Researcher: The target is a DUF4258 domain-containing protein from Desulfonatronospira.

Target sequence: MTTKMDDNLIARLVDSGNYQFRKHAAERAAERGIDPLDVKEAILNGKIIEHYPDDPRGYSFLVSGKSREIKYTHIVCGYQDGILWIITVYEPDPEDWHDPYQRRC

Starting minibinder: NRVVDLEIAREMYEVLIERLAEMPKARKVVKKYRDETIEVIASGSDKRVMRLIKKMEKNGEKGPAVIAFELIHIVDLAKQRERRARAAQ

The structures and binding effects here are computed predictions, so experiments might show something different.

In the first round, what does Asp46→Leu/Phe69→Met/Gln80→Thr do to the binder?

Modeller: Computed binding goes down. Leu46 cannot keep aspartate's salt bridge to target Lys40, Met69 loses phenylalanine's contacts with target Ile34 and Asp35, and Thr80 drops the hydrogen bonds to target Ser16 and Asn18. The binder also shifts, and any of these losses could contribute.

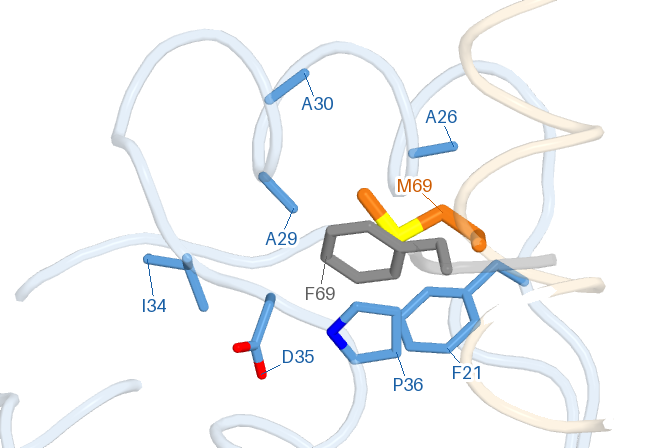
Phe69→Met beside target Phe21, Ile34, Asp35 and Pro36, with the old side chain gray, the new one orange and target residues blue. Throughout, dashed lines are the polar contacts of just the one model drawn; some don't hold up in repeat predictions, and the text doesn't count them.

Researcher: What about Met50→Val/Phe69→Ile/Ile72→Lys?

Modeller: It is predicted to bind far worse than the start, which is still the current lead. The original side chains cover the target around Asp35, Pro36 and Leu37, while the variant has no reliable placement. Shrinking two hydrophobic residues and charging another plausibly undermines that patch.

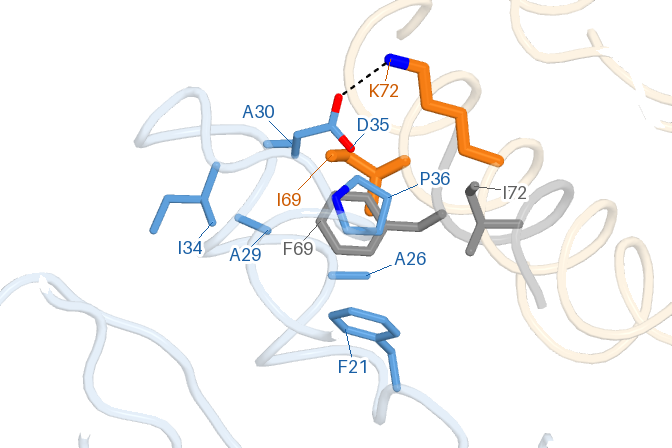
Phe69→Ile/Ile72→Lys near target Phe21, Ala26, Asp35 and Pro36.

Researcher: And Ile72→Tyr alone?

Modeller: The predicted effect is strongly negative. Ile72, on the binder's fourth helix, rests against target Pro36. With tyrosine, the binding arrangement becomes uncertain, which suggests that the site suits a compact aliphatic group better than a large ring.

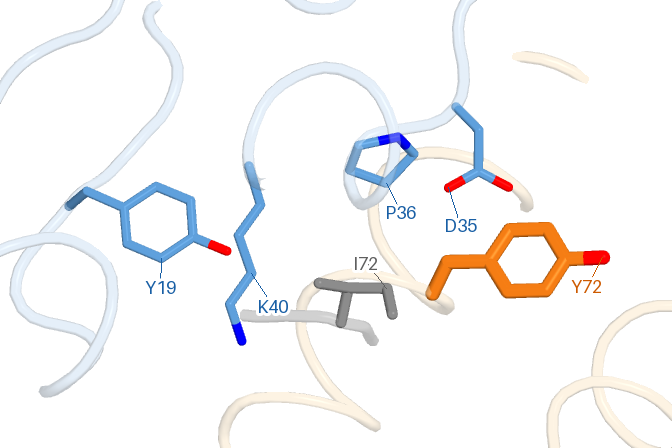
Ile72→Tyr among target Tyr19, Asp35, Pro36 and Lys40.

Researcher: How does Ile72→Phe/His73→Phe/Leu77→Val fare?

Modeller: It underperforms badly in silico, with no dependable structure for the complex. Binder His73 hydrogen-bonds to the backbone of target Gly17 and Tyr19, which a phenylalanine side chain cannot do. Another ring at 72 may also hurt, whereas binder Leu77 only grazes target Gly17 to begin with.

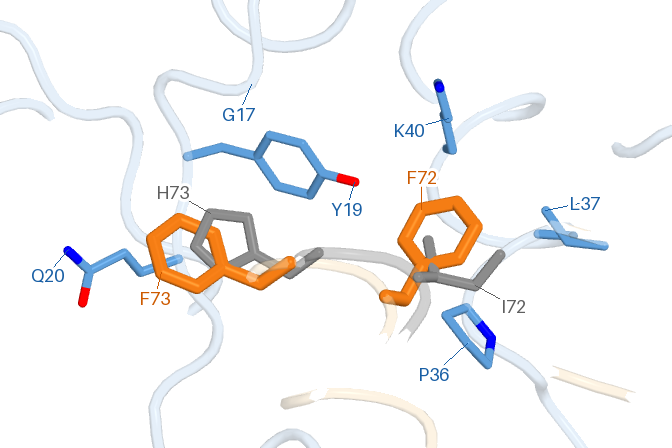
Ile72→Phe/His73→Phe near target Gly17, Tyr19, Pro36 and Leu37.

Researcher: What happens with Arg83→Phe?

Modeller: It is predicted to bind more weakly. Arg83 lies at the edge of target Asp15 and Ser16, and phenylalanine finds no lasting contact. Losing a positive charge near that aspartate might matter, but the contacts explain little.

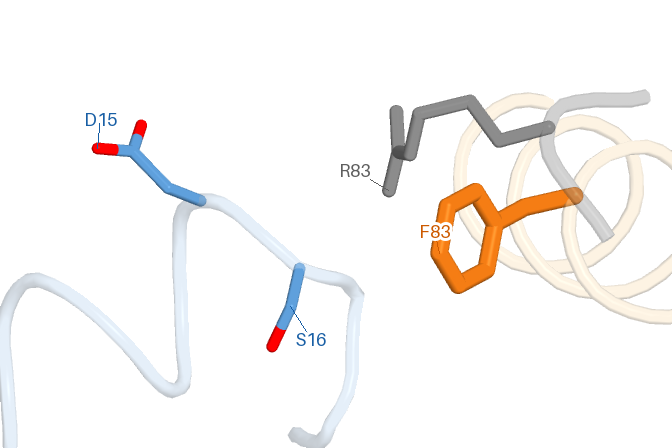
Arg83→Phe near target Asp15 and Ser16.

Researcher: And Asp46→Glu/Ala68→Leu/Arg83→Ser?

Modeller: Computed binding goes down sharply, and the binder's position is unresolved. In the current lead, Asp46 pairs with target Lys40 and Ala68 sits against target Pro36. A longer acid or a branched leucine might disturb that fit, though neither effect can be separated from losing binder Arg83.

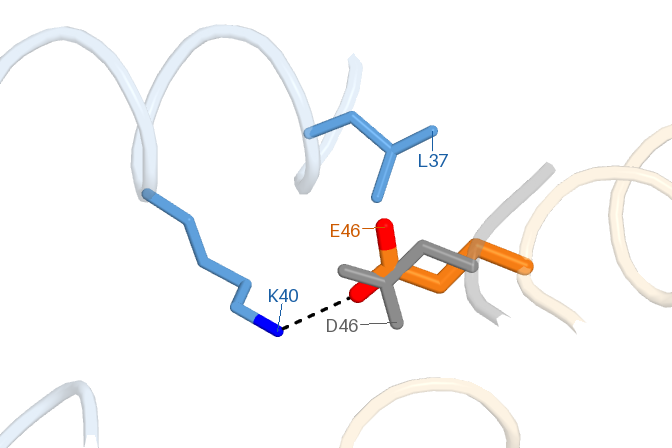
Asp46→Glu beside target Leu37 and Lys40.

Researcher: What does Met50→Lys/Phe69→Val give?

Modeller: A design predicted to bind much worse, with no trustworthy placement. Binder Met50 normally lies against target Asp35 and Leu37, while Phe69 spans a patch including target Phe21, Ala26 and Ala29. Valine is probably too small to cover it, and lysine adds charge where there was nonpolar packing.

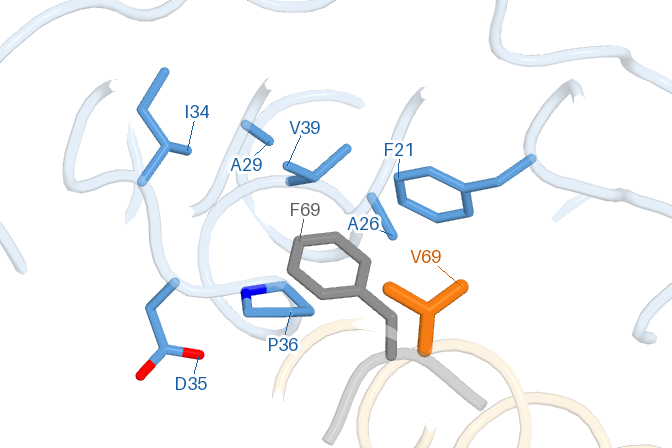
Phe69→Val among target Phe21, Ala26, Ala29 and Pro36.

Researcher: And Phe69→Arg by itself?

Modeller: The predicted effect is large and negative. Phenylalanine's broad contact with the target gives way to an uncertain complex. This substitution isolates position 69, and the likely explanation is that a flexible, charged side chain suits this mostly hydrophobic pocket poorly.

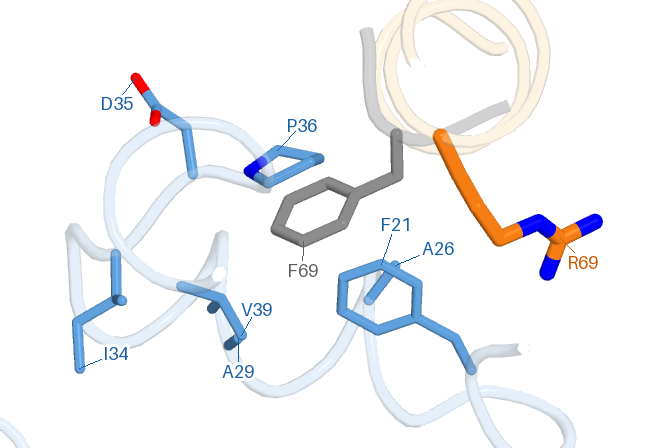
Phe69→Arg among target Phe21, Ile34, Pro36 and Val39.

Researcher: What about His73→Gln?

Modeller: It is predicted to bind more tightly and becomes the current lead. Like histidine, Gln73 lies against target Tyr19 and hydrogen-bonds to the backbone of target Gly17 and Tyr19. Its flexible amide, both donor and acceptor, may meet that backbone with better geometry. Binder Ile72 also gains contact with target Leu37, but that happens in some weaker variants too.

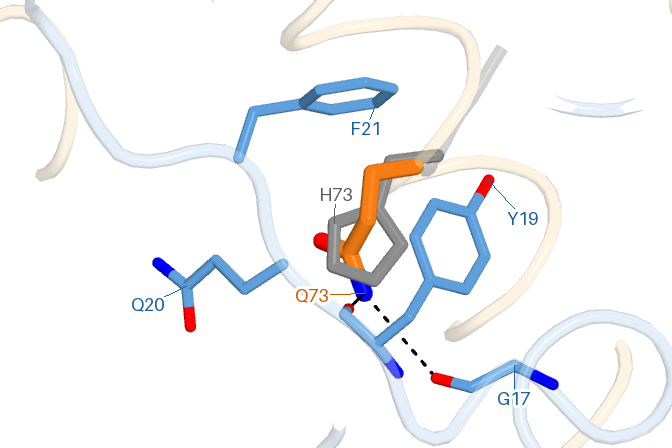
His73→Gln beside target Gly17, Tyr19, Gln20 and Phe21.

Researcher: How does Glu22→Ile/Gln80→Asn compare with that lead?

Modeller: Computed binding is essentially unchanged, so neither substitution is kept. Binder Glu22, in a loop, only brushes target Lys23, and isoleucine makes no persistent contact. The shorter Asn80 trades hydrogen bonds to target Ser16 and Asn18 for packing against that serine, hinting that those bonds are dispensable.

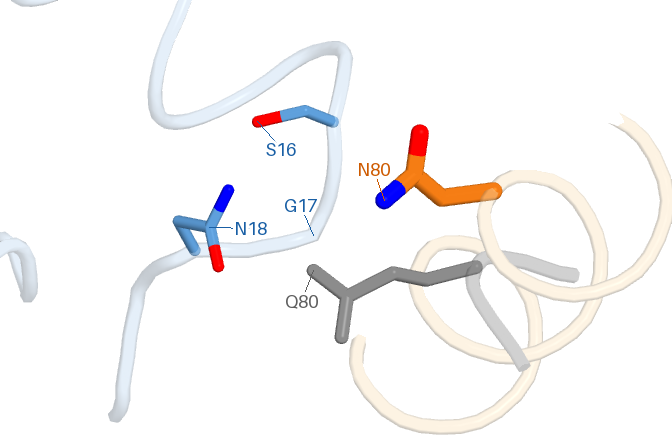
Gln80→Asn near target Ser16, Gly17 and Asn18.

Researcher: What comes of Ala65→Met/Phe69→Met/Glu70→Pro?

Modeller: It underperforms in silico. Met65 keeps alanine's contact with target Ala30 and adds target Pro36, but Met69 retains only that proline from the whole pocket phenylalanine occupies. Proline at binder position 70 may also strain the helix, since it lacks a backbone hydrogen-bond donor.

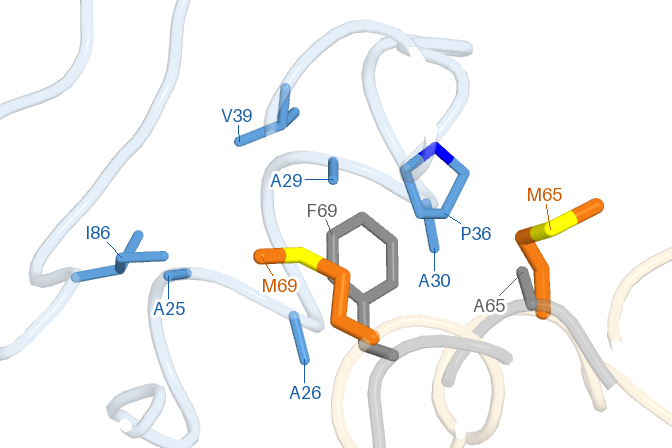
Ala65→Met/Phe69→Met near target Ala26, Ala29, Ala30 and Pro36.

Researcher: And Asp46→Ser/Val66→Ala/Phe69→Ile?

Modeller: This is predicted to bind far more weakly. Ser46 replaces the salt bridge to target Lys40 with a hydrogen bond, Ala66 loses target Glu27, and Ile69 reaches only target Phe21, Ala26 and Pro36. Binder Gln73 and Gln80 also lose their bonds to the target backbone, so the smaller side chains seem to loosen the fit along the helix.

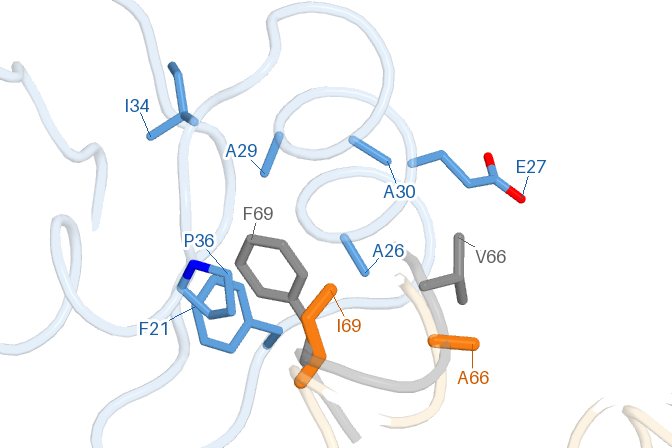
Val66→Ala/Phe69→Ile near target Phe21, Ala26, Glu27 and Pro36.

Researcher: What does Thr37→Val do?

Modeller: The predicted effect is about neutral, and the current lead stays. This position on the binder's second helix has no sustained contact with the target, either with threonine's hydroxyl or with valine's methyl in its place.

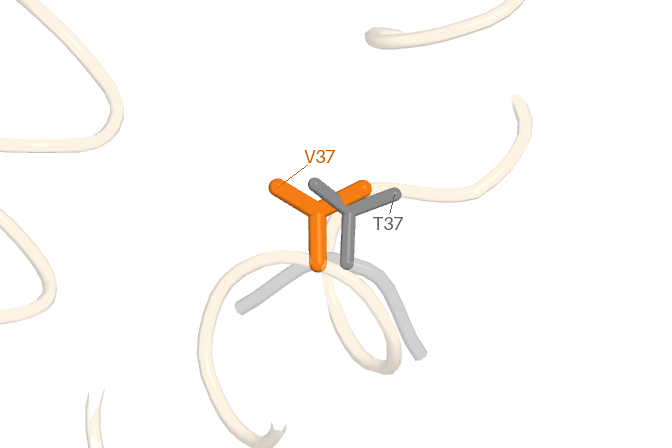
Thr37→Val, with no target residue close enough to draw.

Researcher: How about Arg19→Lys/Gln80→Arg?

Modeller: Computed binding goes down. Arg80 still bonds to target Asn18 but loses the backbone of target Ser16, and binder Lys19 gives up a marginal contact with target Gln20. Binder Gln73 also loses its hydrogen bonds to the target backbone, which may be the greater cost.

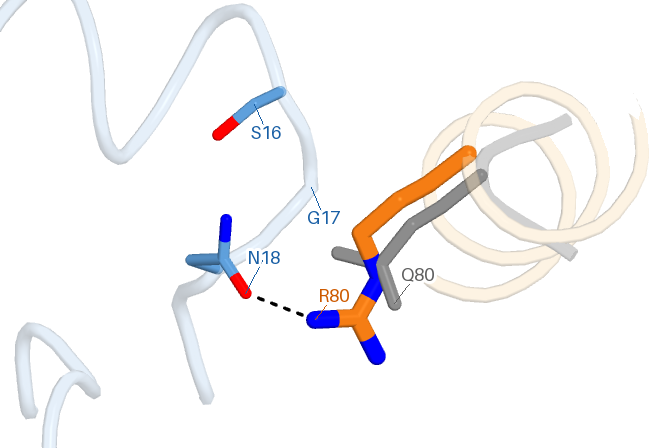
Gln80→Arg beside target Ser16, Gly17 and Asn18.

Researcher: And Gln73→Tyr/Arg83→Gln?

Modeller: It underperforms by a wide margin in silico. Tyr73 packs against and hydrogen-bonds to target Gln20, abandoning glutamine's bonds to the backbone of target Gly17 and Tyr19. The ring is probably too bulky for that role. Gln83 also loses a bond that arginine makes to the target's Ser16 backbone in the current lead.

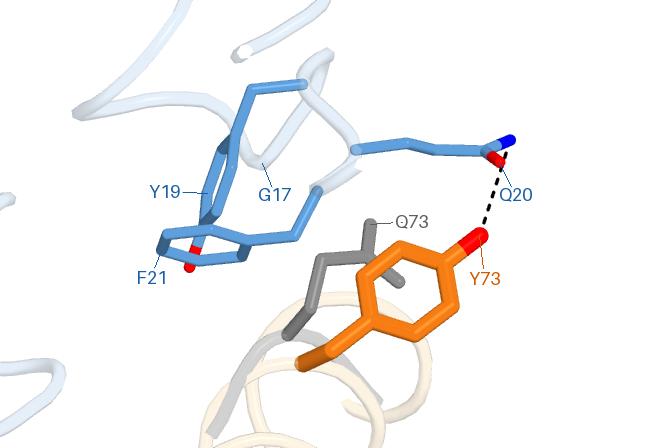
Gln73→Tyr near target Gly17, Tyr19 and Gln20.

Researcher: What happens with Arg19→Gln/Thr37→Val/Gln80→Tyr?

Modeller: It outperforms the current lead in silico, and all three substitutions carry forward. Tyr80 leans on target Ser16 in place of glutamine's hydrogen bonds to target Ser16 and Asn18. Binder Gln19 only skims target Gln20, as arginine does, and binder Val37, neutral alone, remains off the interface. The broad ring may be useful against this edge, but its contribution is not isolated.

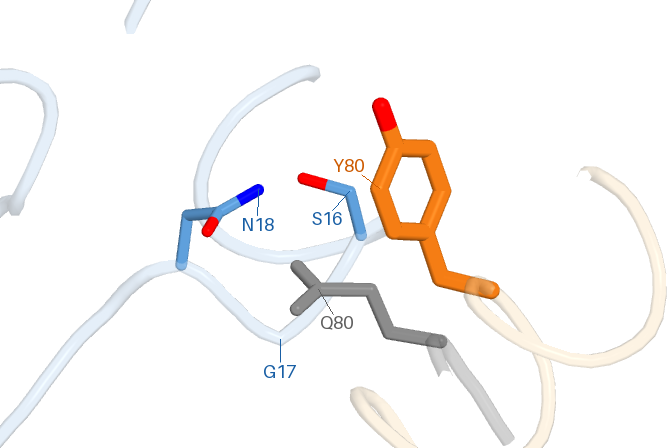
Gln80→Tyr beside target Ser16, Gly17 and Asn18.

Researcher: From there, what about Gln73→Met/Asp76→Glu?

Modeller: The predicted effect is strongly negative. Met73 lies against target Tyr19, Gln20 and Phe21 but cannot reproduce the amide's bonds to the backbone. Glu76 keeps the salt bridge to target Lys40 while losing the hydrogen bond to target Tyr19, and binder Tyr80 leaves target Ser16. Extra packing apparently fails to compensate for these losses.

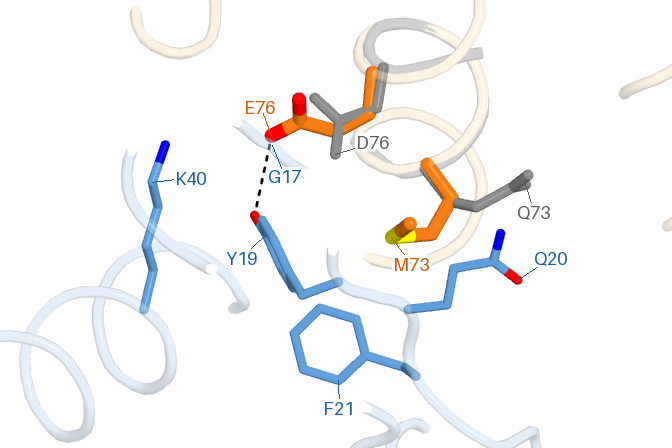
Gln73→Met/Asp76→Glu near target Gly17, Tyr19, Gln20 and Lys40, with the old binder laid onto the new pose.

Researcher: And Ile72→Phe/Gln73→Asn/Arg83→His?

Modeller: Computed binding goes down steeply, leaving no credible arrangement to inspect. A ring again replaces binder Ile72 where it meets target Pro36 and Leu37, and Asn73 may be too short to reach the target backbone. Binder Arg83 has only faint contacts in this lead, though replacing it could contribute.

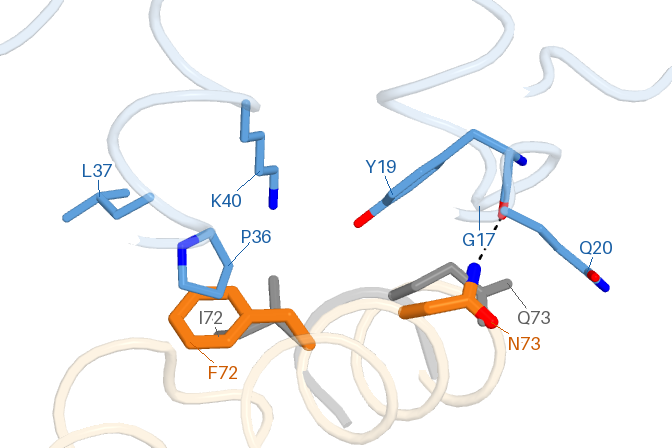
Ile72→Phe/Gln73→Asn near target Gly17, Tyr19, Pro36 and Leu37.

Researcher: What does Ala68→Tyr/Glu70→Asn give?

Modeller: It is predicted to bind better and becomes the current lead. Tyr68 keeps alanine's contact with target Pro36 and adds packing and a hydrogen bond to target Asp35, while Asn70 loses a glancing contact with target Phe21. Elsewhere, binder Gln19 settles against target Gln20, and binder Asp46 loses its salt bridge to target Lys40. Tyrosine's added reach is a plausible cause of the gain, but neither substitution appears alone.

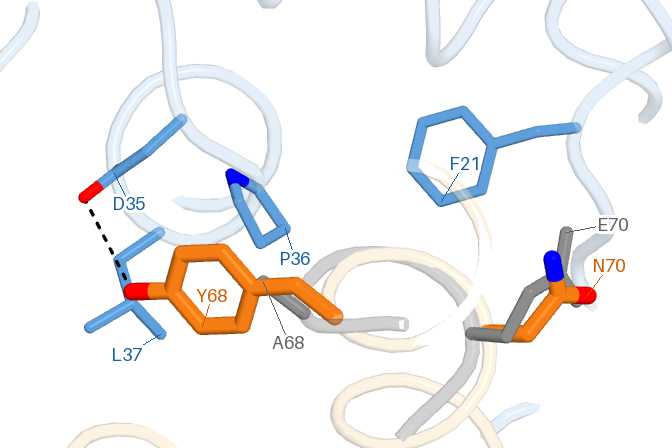
Ala68→Tyr/Glu70→Asn near target Phe21, Asp35, Pro36 and Leu37.

Researcher: Which design is best overall?

Modeller: That current lead, which is predicted to bind far better than the start and has a confidently modelled interface. It carries Arg19→Gln/Thr37→Val/Ala68→Tyr/Glu70→Asn/His73→Gln/Gln80→Tyr.

Final sequence: NRVVDLEIAREMYEVLIEQLAEMPKARKVVKKYRDEVIEVIASGSDKRVMRLIKKMEKNGEKGPAVIYFNLIQIVDLAKYRERRARAAQ

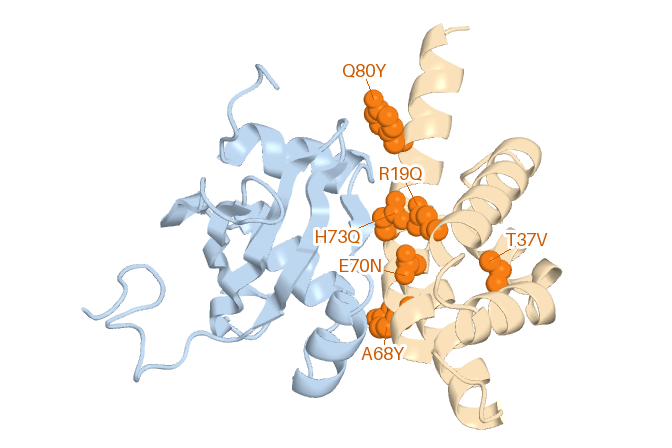
The whole final complex, with the target pale blue, the binder pale orange and side chains that differ from the start as orange spheres.

Researcher: So what does this target want from a binder?

Modeller: The predictions favor an interface carried by the binder's fourth helix. At its center, Phe69 fills the hydrophobic pocket around target Phe21, Ala26, Ala29 and Pro36, and compact Ile72 covers target Pro36 and Leu37. Position 73 needs a polar side chain that reaches the backbone of target Gly17 and Tyr19, with glutamine preferred over histidine. Binder Asp76 supplies a short acid that engages both target Tyr19 and Lys40.

At the edges, the favored designs place Tyr68 against target Asp35 and Tyr80 against target Ser16, although both arrive alongside other substitutions. Binder Gln19, Asp46, Val66 and Leu77 add packing around them.

The predictions argue against a charge at 69 or an aromatic ring at 72. Mostly from combined substitutions, they also discourage smaller side chains at 69, proline within this helix, stripping out Arg83, and changes that cost position 73 its hydrogen bonds to the target backbone.